Scientist: The target is pyridoxamine 5'-phosphate oxidase from Streptomyces: MFQNDAFRALDRQECLRLLAKVPVGRVVYTRQALPAVLPINFALDTDASVLLHTSPDSDLVRAIDGVVVAFEADEFDAATRSGWSVVVTGRATLVTDPVENERLSQIGPSSWMPLRDPVFVRIESEMVTGRELRGTRATR

The starting minibinder is: MSEEELLELFEKYFKKYGEKGNFKEFKKALMEKFGEDNKVDEYEFLWVLERFLRKRGLSFSDLS

Here is the predicted structure of the unmutated complex.
């Protein structure tokens, strides 16, 4: 058992705080009966759900709307051999309510690529798990 | 657009803006360039950009 010297399980609040520090993660889903992974801009909403901002024409939106998916984000520093990773598992839904779309367009994730007519997808934070690696000193 | 062509454009704009610490201008230049033509897959763009930044010890959060 190698827990508690350099490698630590994170609780929900710690995971959510870390997710707020990065703007890009990976959505993990099933495409044609095989696992698929795509990088994507994201942000957290006030209810701790993950908001994705992407093209309406993408195969991704069609594949994940109404389906349970995973979302992963991480940040590692090779020099200090430290970092973290967090996985959110929950149901993904396309945001269709015009009031919600207006609110999200004012506060939601900024795309790194200009998208024509982008849409928002919400992943409920039904299960949030994470691990932290402490580089040069053990956590006790 | 190929991964190699993307990397060449990222290097061009990073030399012009990013090496001087002008990360907002770097992001703006990329968005303007790729918004004009819209021939780049959004997921490929993010894959390649992430690798480009990591080789320089940077992440997307450094450019936010």
């Amino acid at each position: 058992m190698f827990q508690n010297d350099a490698f630590r399980a994170l609780d929900r609040q710690e995971c959510l705080r870390l997710l707020a520090k990065v703007p890009v993660g990976r959505v993990v889903y099933t495409r044609q009966a095989l696992p698929a992974v795509l990088p994507i801009n994201f942000a957290l909403d006030t209810d701790a759900s993950v908001l994705l901002h992407t093209s309406p024409d993408s195969d991704l939106v069609r594949a994940i709307d109404g389906v349970v998916v995973a979302f992963e984000a991480d940040e590692f520093d090779a020099a200090t051999r430290s970092g973290w990773s967090v996985v959110v598992t929950g149901r993904a839904t396309l945001v269709t309510d015009p009031v919600e779309n207006e609110r999200l367009s004012q506060i939601g994730p900024s795309s790194w690529m200009p998208l024509r007519d982008p849409v928002f997808v919400r992943i409920e934070s039904e299960m949030v798990t994470g691990r932290e690696l402490r580089g040069t000193r053990a956590t006790r | 657009m190929s991964e190699e062509e993307l990397l060449e454009l990222f290097e061009k704009y990073f030399k012009k803006y990013g090496e001087k610490g002008n990360f907002k201008e770097f992001k703006k230049a990329l968005m303007e360039k790729f918004g004009e033509d819209n021939k780049v897959d959004e997921y490929e763009f993010l894959w390649v950009l992430e690798r480009f930044l990591r080789k320089r010890g940077l992440s997307f959060s450094d450019l936010s």

Colleague: All structures and binding outcomes here are computed predictions, not measurements.

Scientist: In the first trial, does swapping the binder's phenylalanine 23 to tyrosine make it attach better?

Colleague: No, it is predicted to attach about as before. Neither ring makes steady contact with the target from this spot in helix 2. The starting design remains the baseline.

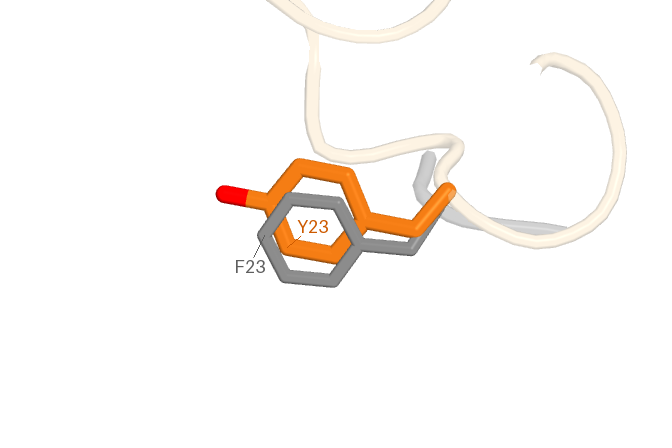
Binder phenylalanine 23 to tyrosine, with the old side chain gray and the new one orange; target residues, blue in close-ups, are too distant to appear here. The close-ups each come from a single predicted structure, whose polar contacts are dashed; the discussion ignores those that don't recur across predictions.

Scientist: Is it an improvement to swap glutamate 42 to aspartate, phenylalanine 45 to glutamine, leucine 49 to tyrosine and leucine 63 to methionine?

Colleague: No, a predicted regression, so the baseline stands. Originally, binder Glu42 hydrogen-bonds to target Thr54, and the other three residues rest against target Trp112. The variant cannot be placed reliably. Disturbing the nonpolar cover around that tryptophan may hurt, but no swap is isolated.

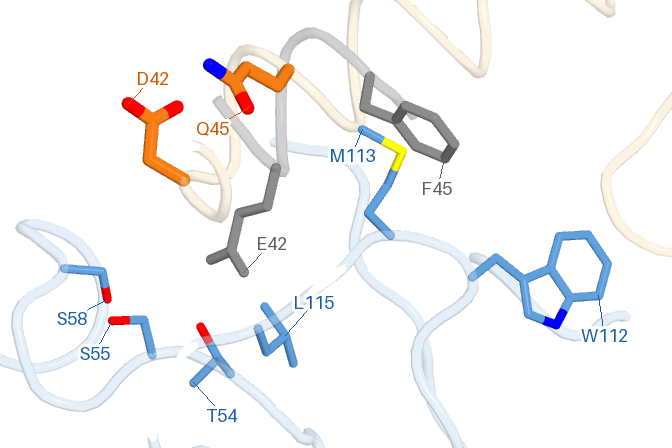
Binder glutamate 42 to aspartate and phenylalanine 45 to glutamine, near target Thr54, Trp112 and Met113.

Scientist: Should arginine 54 to lysine with aspartate 62 to serine bind worse than the baseline?

Colleague: No, it is expected to bind about the same, and neither is kept. In helix 3, binder Arg54 forms a salt bridge with target Asp74 but sits near the target's positive Arg26. Lysine gives up both attraction and repulsion, which may cancel. Binder loop position 62 has no lasting contact either way.

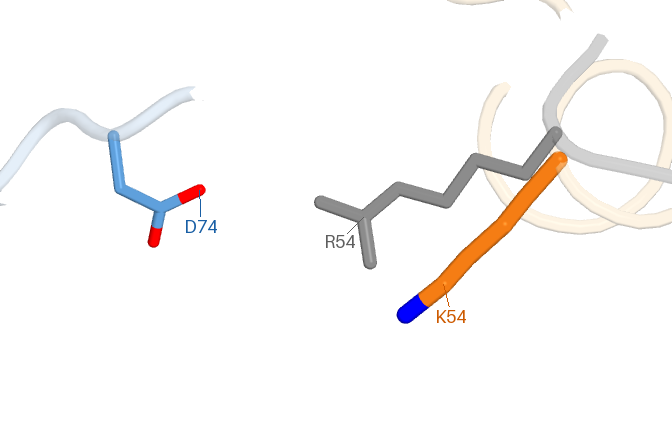
Binder arginine 54 to lysine, with target Asp74.

Scientist: What's the binding outcome of lysine 27 to arginine, glutamate 42 to phenylalanine, leucine 49 to alanine and phenylalanine 60 to isoleucine?

Colleague: A predicted reduction, leaving the baseline unchanged. Binder Lys27, Leu49 and Phe60 all lie against target Trp112, so shrinking the latter two could uncover it. With no dependable bound arrangement for the variant, that remains a guess.

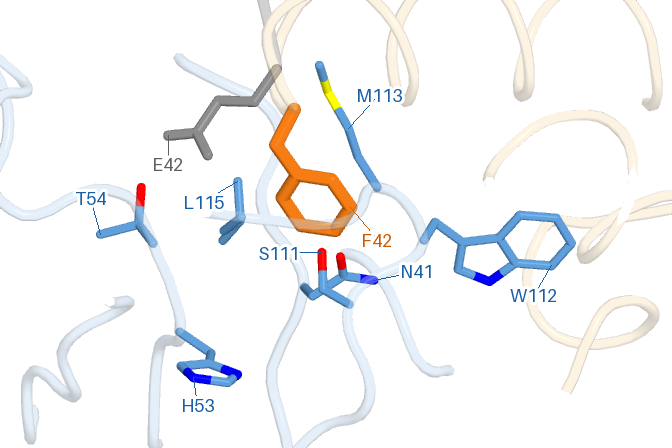
Binder glutamate 42 to phenylalanine, overlaid on the earlier design's pose, near target His53, Thr54 and Leu115.

Scientist: Do lysine 27 to arginine, methionine 31 to glycine, aspartate 41 to glutamate and tyrosine 43 to phenylalanine compromise recognition?

Colleague: No, predicted recognition improves greatly, and this becomes the baseline. In helix 3, binder residue 43 loses its hydroxyl and its hydrogen bonds to target Thr54 and Ser58, settling against Leu38 and Pro39, a nonpolar patch that may suit phenylalanine. Binder Arg27 keeps the contact with target Trp112, Gly31 largely releases target Pro114, and Glu41 grazes target Met113. The credit belongs to the set.

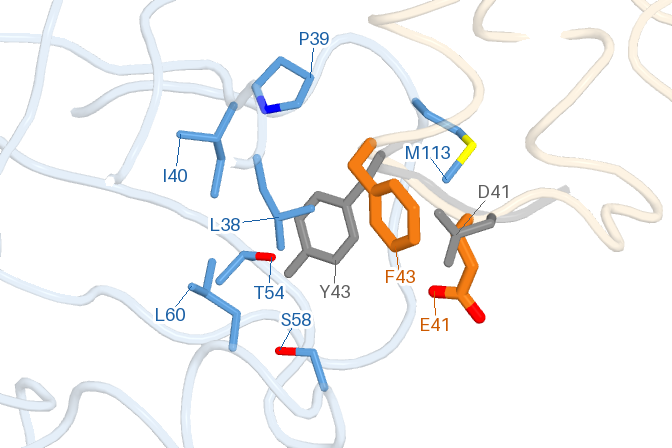
Binder tyrosine 43 to phenylalanine and aspartate 41 to glutamate, near target Leu38, Pro39, Thr54, Ser58 and Met113.

Scientist: After leucine 46 to phenylalanine, does the binder attach better?

Colleague: No, it is predicted to attach less well, so leucine stays. From helix 3, both reach target Val24, Pro39 and Ile40, and the ring adds Asn41 and Trp112. However, binder Phe34 loses target Met113, and binder Trp47 loses target Leu38. The extra bulk may unseat other parts of the interface.

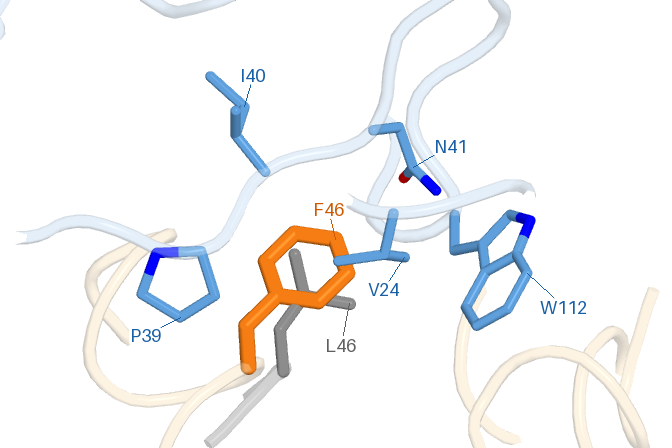
Binder leucine 46 to phenylalanine, among target Val24, Pro39, Ile40, Asn41 and Trp112.

Scientist: Does serine 61 to tyrosine represent an improvement?

Colleague: No, a computed regression, and it is dropped. The binder's loop serine hydrogen-bonds to target Glu75, whereas tyrosine leans on target Lys21 and Glu75. Laying a ring against charged side chains may be a poor trade for that bond.

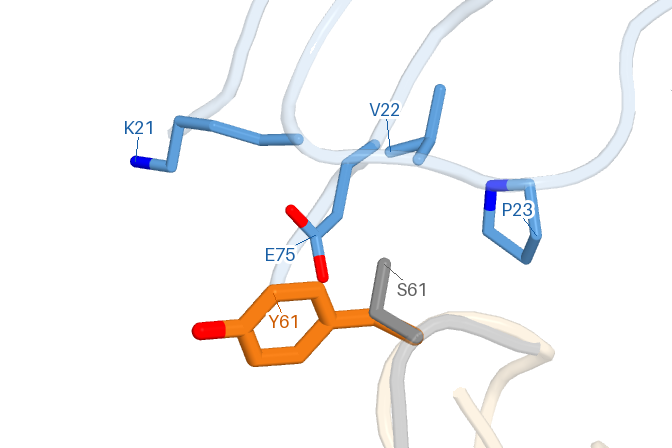
Binder serine 61 to tyrosine, near target Lys21 and Glu75.

Scientist: Should phenylalanine 34 to valine bind worse than the baseline?

Colleague: No, it is expected to bind better, and becomes the baseline. The helix 2 ring rests on target Met113, while valine only brushes it. The contacts don't explain this gain.

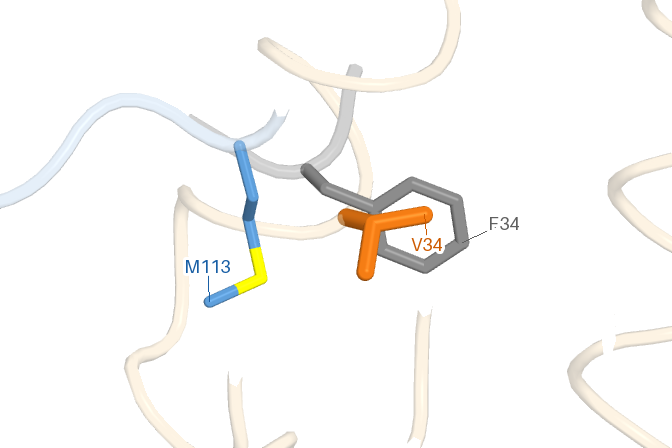
Binder phenylalanine 34 to valine, beside target Met113.

Scientist: What's the outcome of leucine 30 to alanine with asparagine 38 to proline?

Colleague: An improvement in predicted binding, and both carry forward. Binder position 30, in helix 2, has no steady target contact before or after. In the binder's loop, Pro38 now grazes target Arg116, and Val40 gains contact with target Met113. Proline restricts the backbone and might steady that loop, though either swap could be responsible.

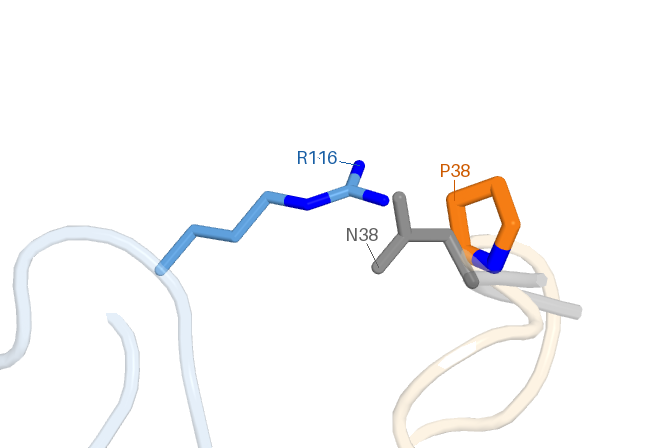
Binder asparagine 38 to proline, beside target Arg116.

Scientist: Does leucine 6 to methionine with glutamate 42 to glycine compromise recognition?

Colleague: No, modelled recognition is essentially unaffected, and the baseline stays. Binder position 6, in helix 1, remains off the interface. Gly42 gives up hydrogen bonds to target Thr54 and Ser111 and merely skims Met113, suggesting those bonds bring little net benefit.

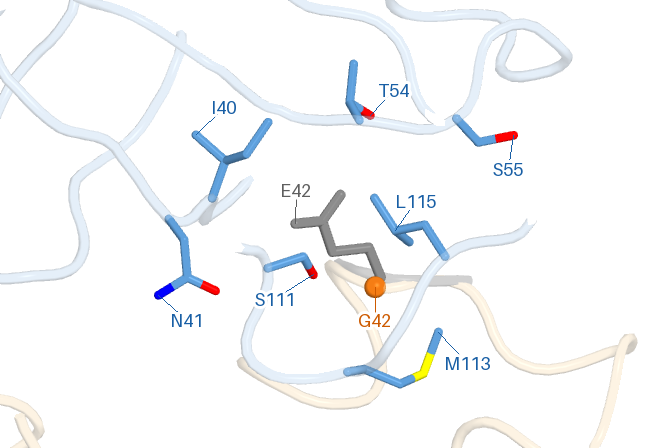
Binder glutamate 42 to glycine, near target Thr54, Ser111 and Met113.

Scientist: Does the binder attach better with leucine 6 to methionine, glycine 31 to valine, glycine 35 to alanine and serine 59 to threonine?

Colleague: No, predicted attachment is weaker, so none is kept. Where the helix 2 glycines hardly reach the target, Val31 presses on target Trp112 and Met113, and Ala35 on target Pro114. Binder Thr59 adds a hydrogen bond to target Glu75, but binder Val40 loses target Met113. Helix 2 may fit better without the added side chains, although the swaps aren't separated.

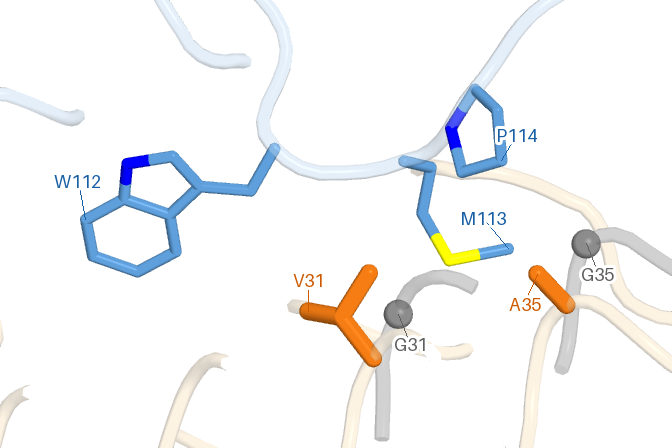
Binder glycine 31 to valine and glycine 35 to alanine, with target Trp112, Met113 and Pro114.

Scientist: Is glutamate 50 to serine with phenylalanine 60 to leucine an improvement?

Colleague: No, a predicted regression, and the baseline holds. Serine loses helix 3's salt bridge to target Arg26. The loop leucine keeps target Val24 and Trp112 but misses Pro23, and binder Leu49 also comes off target Trp112. Lost charge pairing, lost packing or both could account for it.

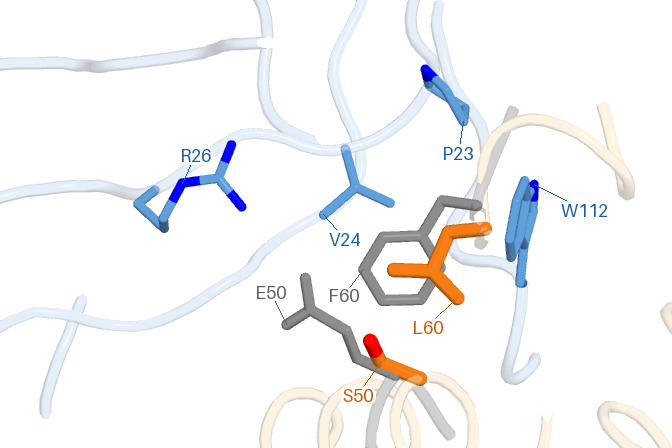
Binder phenylalanine 60 to leucine and glutamate 50 to serine, with target Pro23, Val24, Arg26 and Trp112.

Scientist: Should valine 40 to tyrosine with serine 61 to phenylalanine bind worse?

Colleague: Yes, it is expected to fall below the baseline, and is set aside. Binder Val40 sits against target Met113, which tyrosine scarcely reaches. Binder Phe61 loses the hydrogen bond to target Glu75 and makes only glancing contacts. Despite their size, neither ring seems to find a seat from these loop positions.

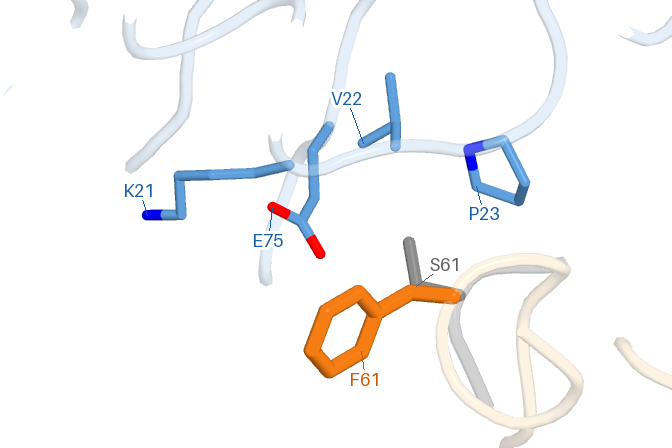
Binder serine 61 to phenylalanine, near target Lys21, Pro23 and Glu75.

Scientist: What's the binding outcome of glutamate 44 to threonine with tryptophan 47 to alanine?

Colleague: A predicted improvement, giving a new baseline. Both lie in helix 3, where position 44 has no steady contact and position 47 only grazes target Pro39, before and after. Nearby, binder Phe43 gains packing against target Ile40 and Ser58, and binder Glu42 against target Thr54. Trimming little-used side chains may let the helix settle.

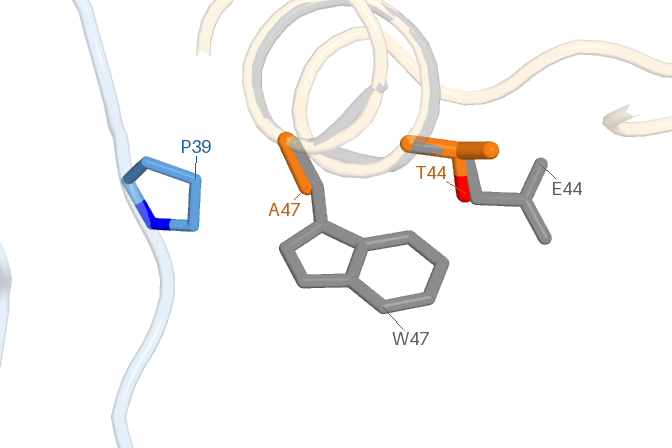
Binder tryptophan 47 to alanine and glutamate 44 to threonine, with target Pro39.

Scientist: Do glycine 35 to alanine, glutamate 36 to asparagine, leucine 46 to methionine and leucine 63 to glutamate compromise recognition?

Colleague: Yes, predicted recognition suffers badly, so the baseline stays. Binder Met46 trades target Ile40 for Trp112, while the charged Glu63 loses leucine's contact with that tryptophan. Binder Ala35 presses on target Pro114, and Asn36 loses a faint contact with target Arg116. The packing just gained by binder Glu42 and Phe43 also disappears. A poorer nonpolar fit is plausible, but no single swap can be blamed.

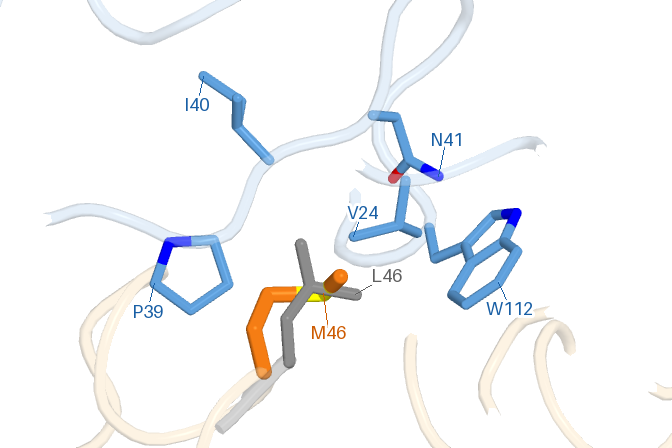
Binder leucine 46 to methionine, among target Val24, Pro39, Ile40 and Trp112.

Scientist: Does it attach better after arginine 27 to valine, glycine 35 to tryptophan, glutamate 42 to asparagine and serine 64 to leucine?

Colleague: No, it is predicted to attach far less well, and all are dropped. In the baseline, binder Arg27, Glu42 and Ser64 meet target Trp112, Thr54 and Pro23 respectively. Tryptophan might not fit where binder Gly35 skims the target, but the variant's placement is too uncertain to tell.

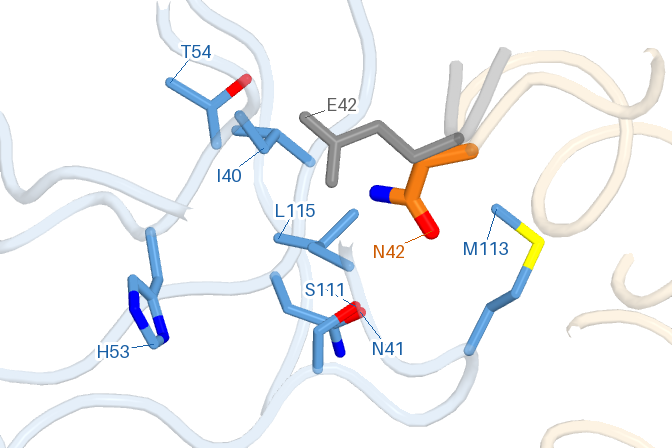
Binder glutamate 42 to asparagine, near target Thr54, Ser111 and Leu115.

Scientist: Does phenylalanine 45 to valine with serine 64 to isoleucine represent an improvement?

Colleague: No, a large predicted regression, so neither is kept. Binder Phe45 spans target Trp112 and Met113 from helix 3, and the terminal Ser64 touches target Pro23. Valine may be too short to replace the ring, but there is no trustworthy model of this complex, and isoleucine could contribute.

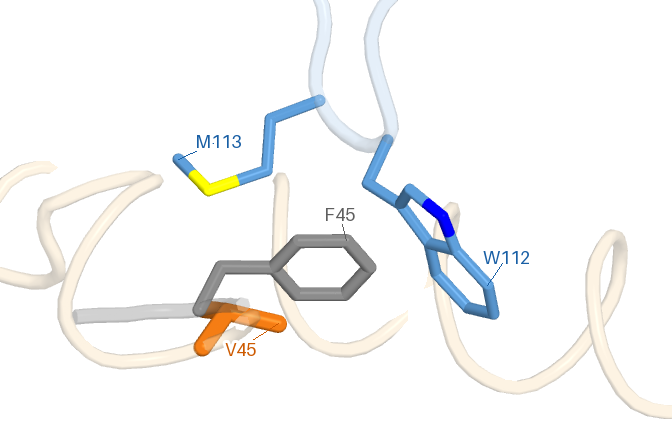
Binder phenylalanine 45 to valine, with target Trp112 and Met113.

Scientist: Which design is best overall?

Colleague: The baseline from trial 14, which has a confidently modelled interface and is predicted to bind far better than the start. It carries Arg27, Ala30, Gly31, Val34, Pro38, Glu41, Phe43, Thr44 and Ala47: MSEEELLELFEKYFKKYGEKGNFKEFRKAAGEKVGEDPKVEEFTFLAVLERFLRKRGLSFSDLS

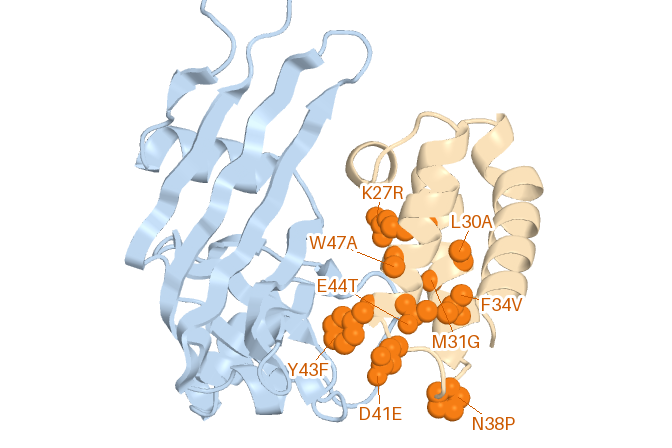
The final complex, with the target pale blue, the binder pale orange and side chains that differ from the start as orange spheres.

Scientist: What does this target want from a binder?

Colleague: The predictions favor well-fitted nonpolar packing in two areas. Target Trp112 is surrounded by binder Phe45, Leu49, Phe60, Leu63 and the long Arg27 side chain, while neighboring target Met113 meets binder Val34, Val40 and Phe45. Target Leu38, Pro39 and Ile40 take an aromatic ring at binder position 43, alongside leucine at 46. For polar partners, the favored design keeps binder Glu50 for target Arg26 and a small hydroxyl, Ser61, for target Glu75. The hydrogen bonds of binder Glu42 appear dispensable.

The predictions also favor compact binder residues at 31, 34, 35 and 47, though only 34 is tested alone. They disfavor rings at 46 and 61, and combinations that shrink the side chains around target Trp112 or make them polar. Avoid adding bulk merely to make contacts, since it can cost packing elsewhere.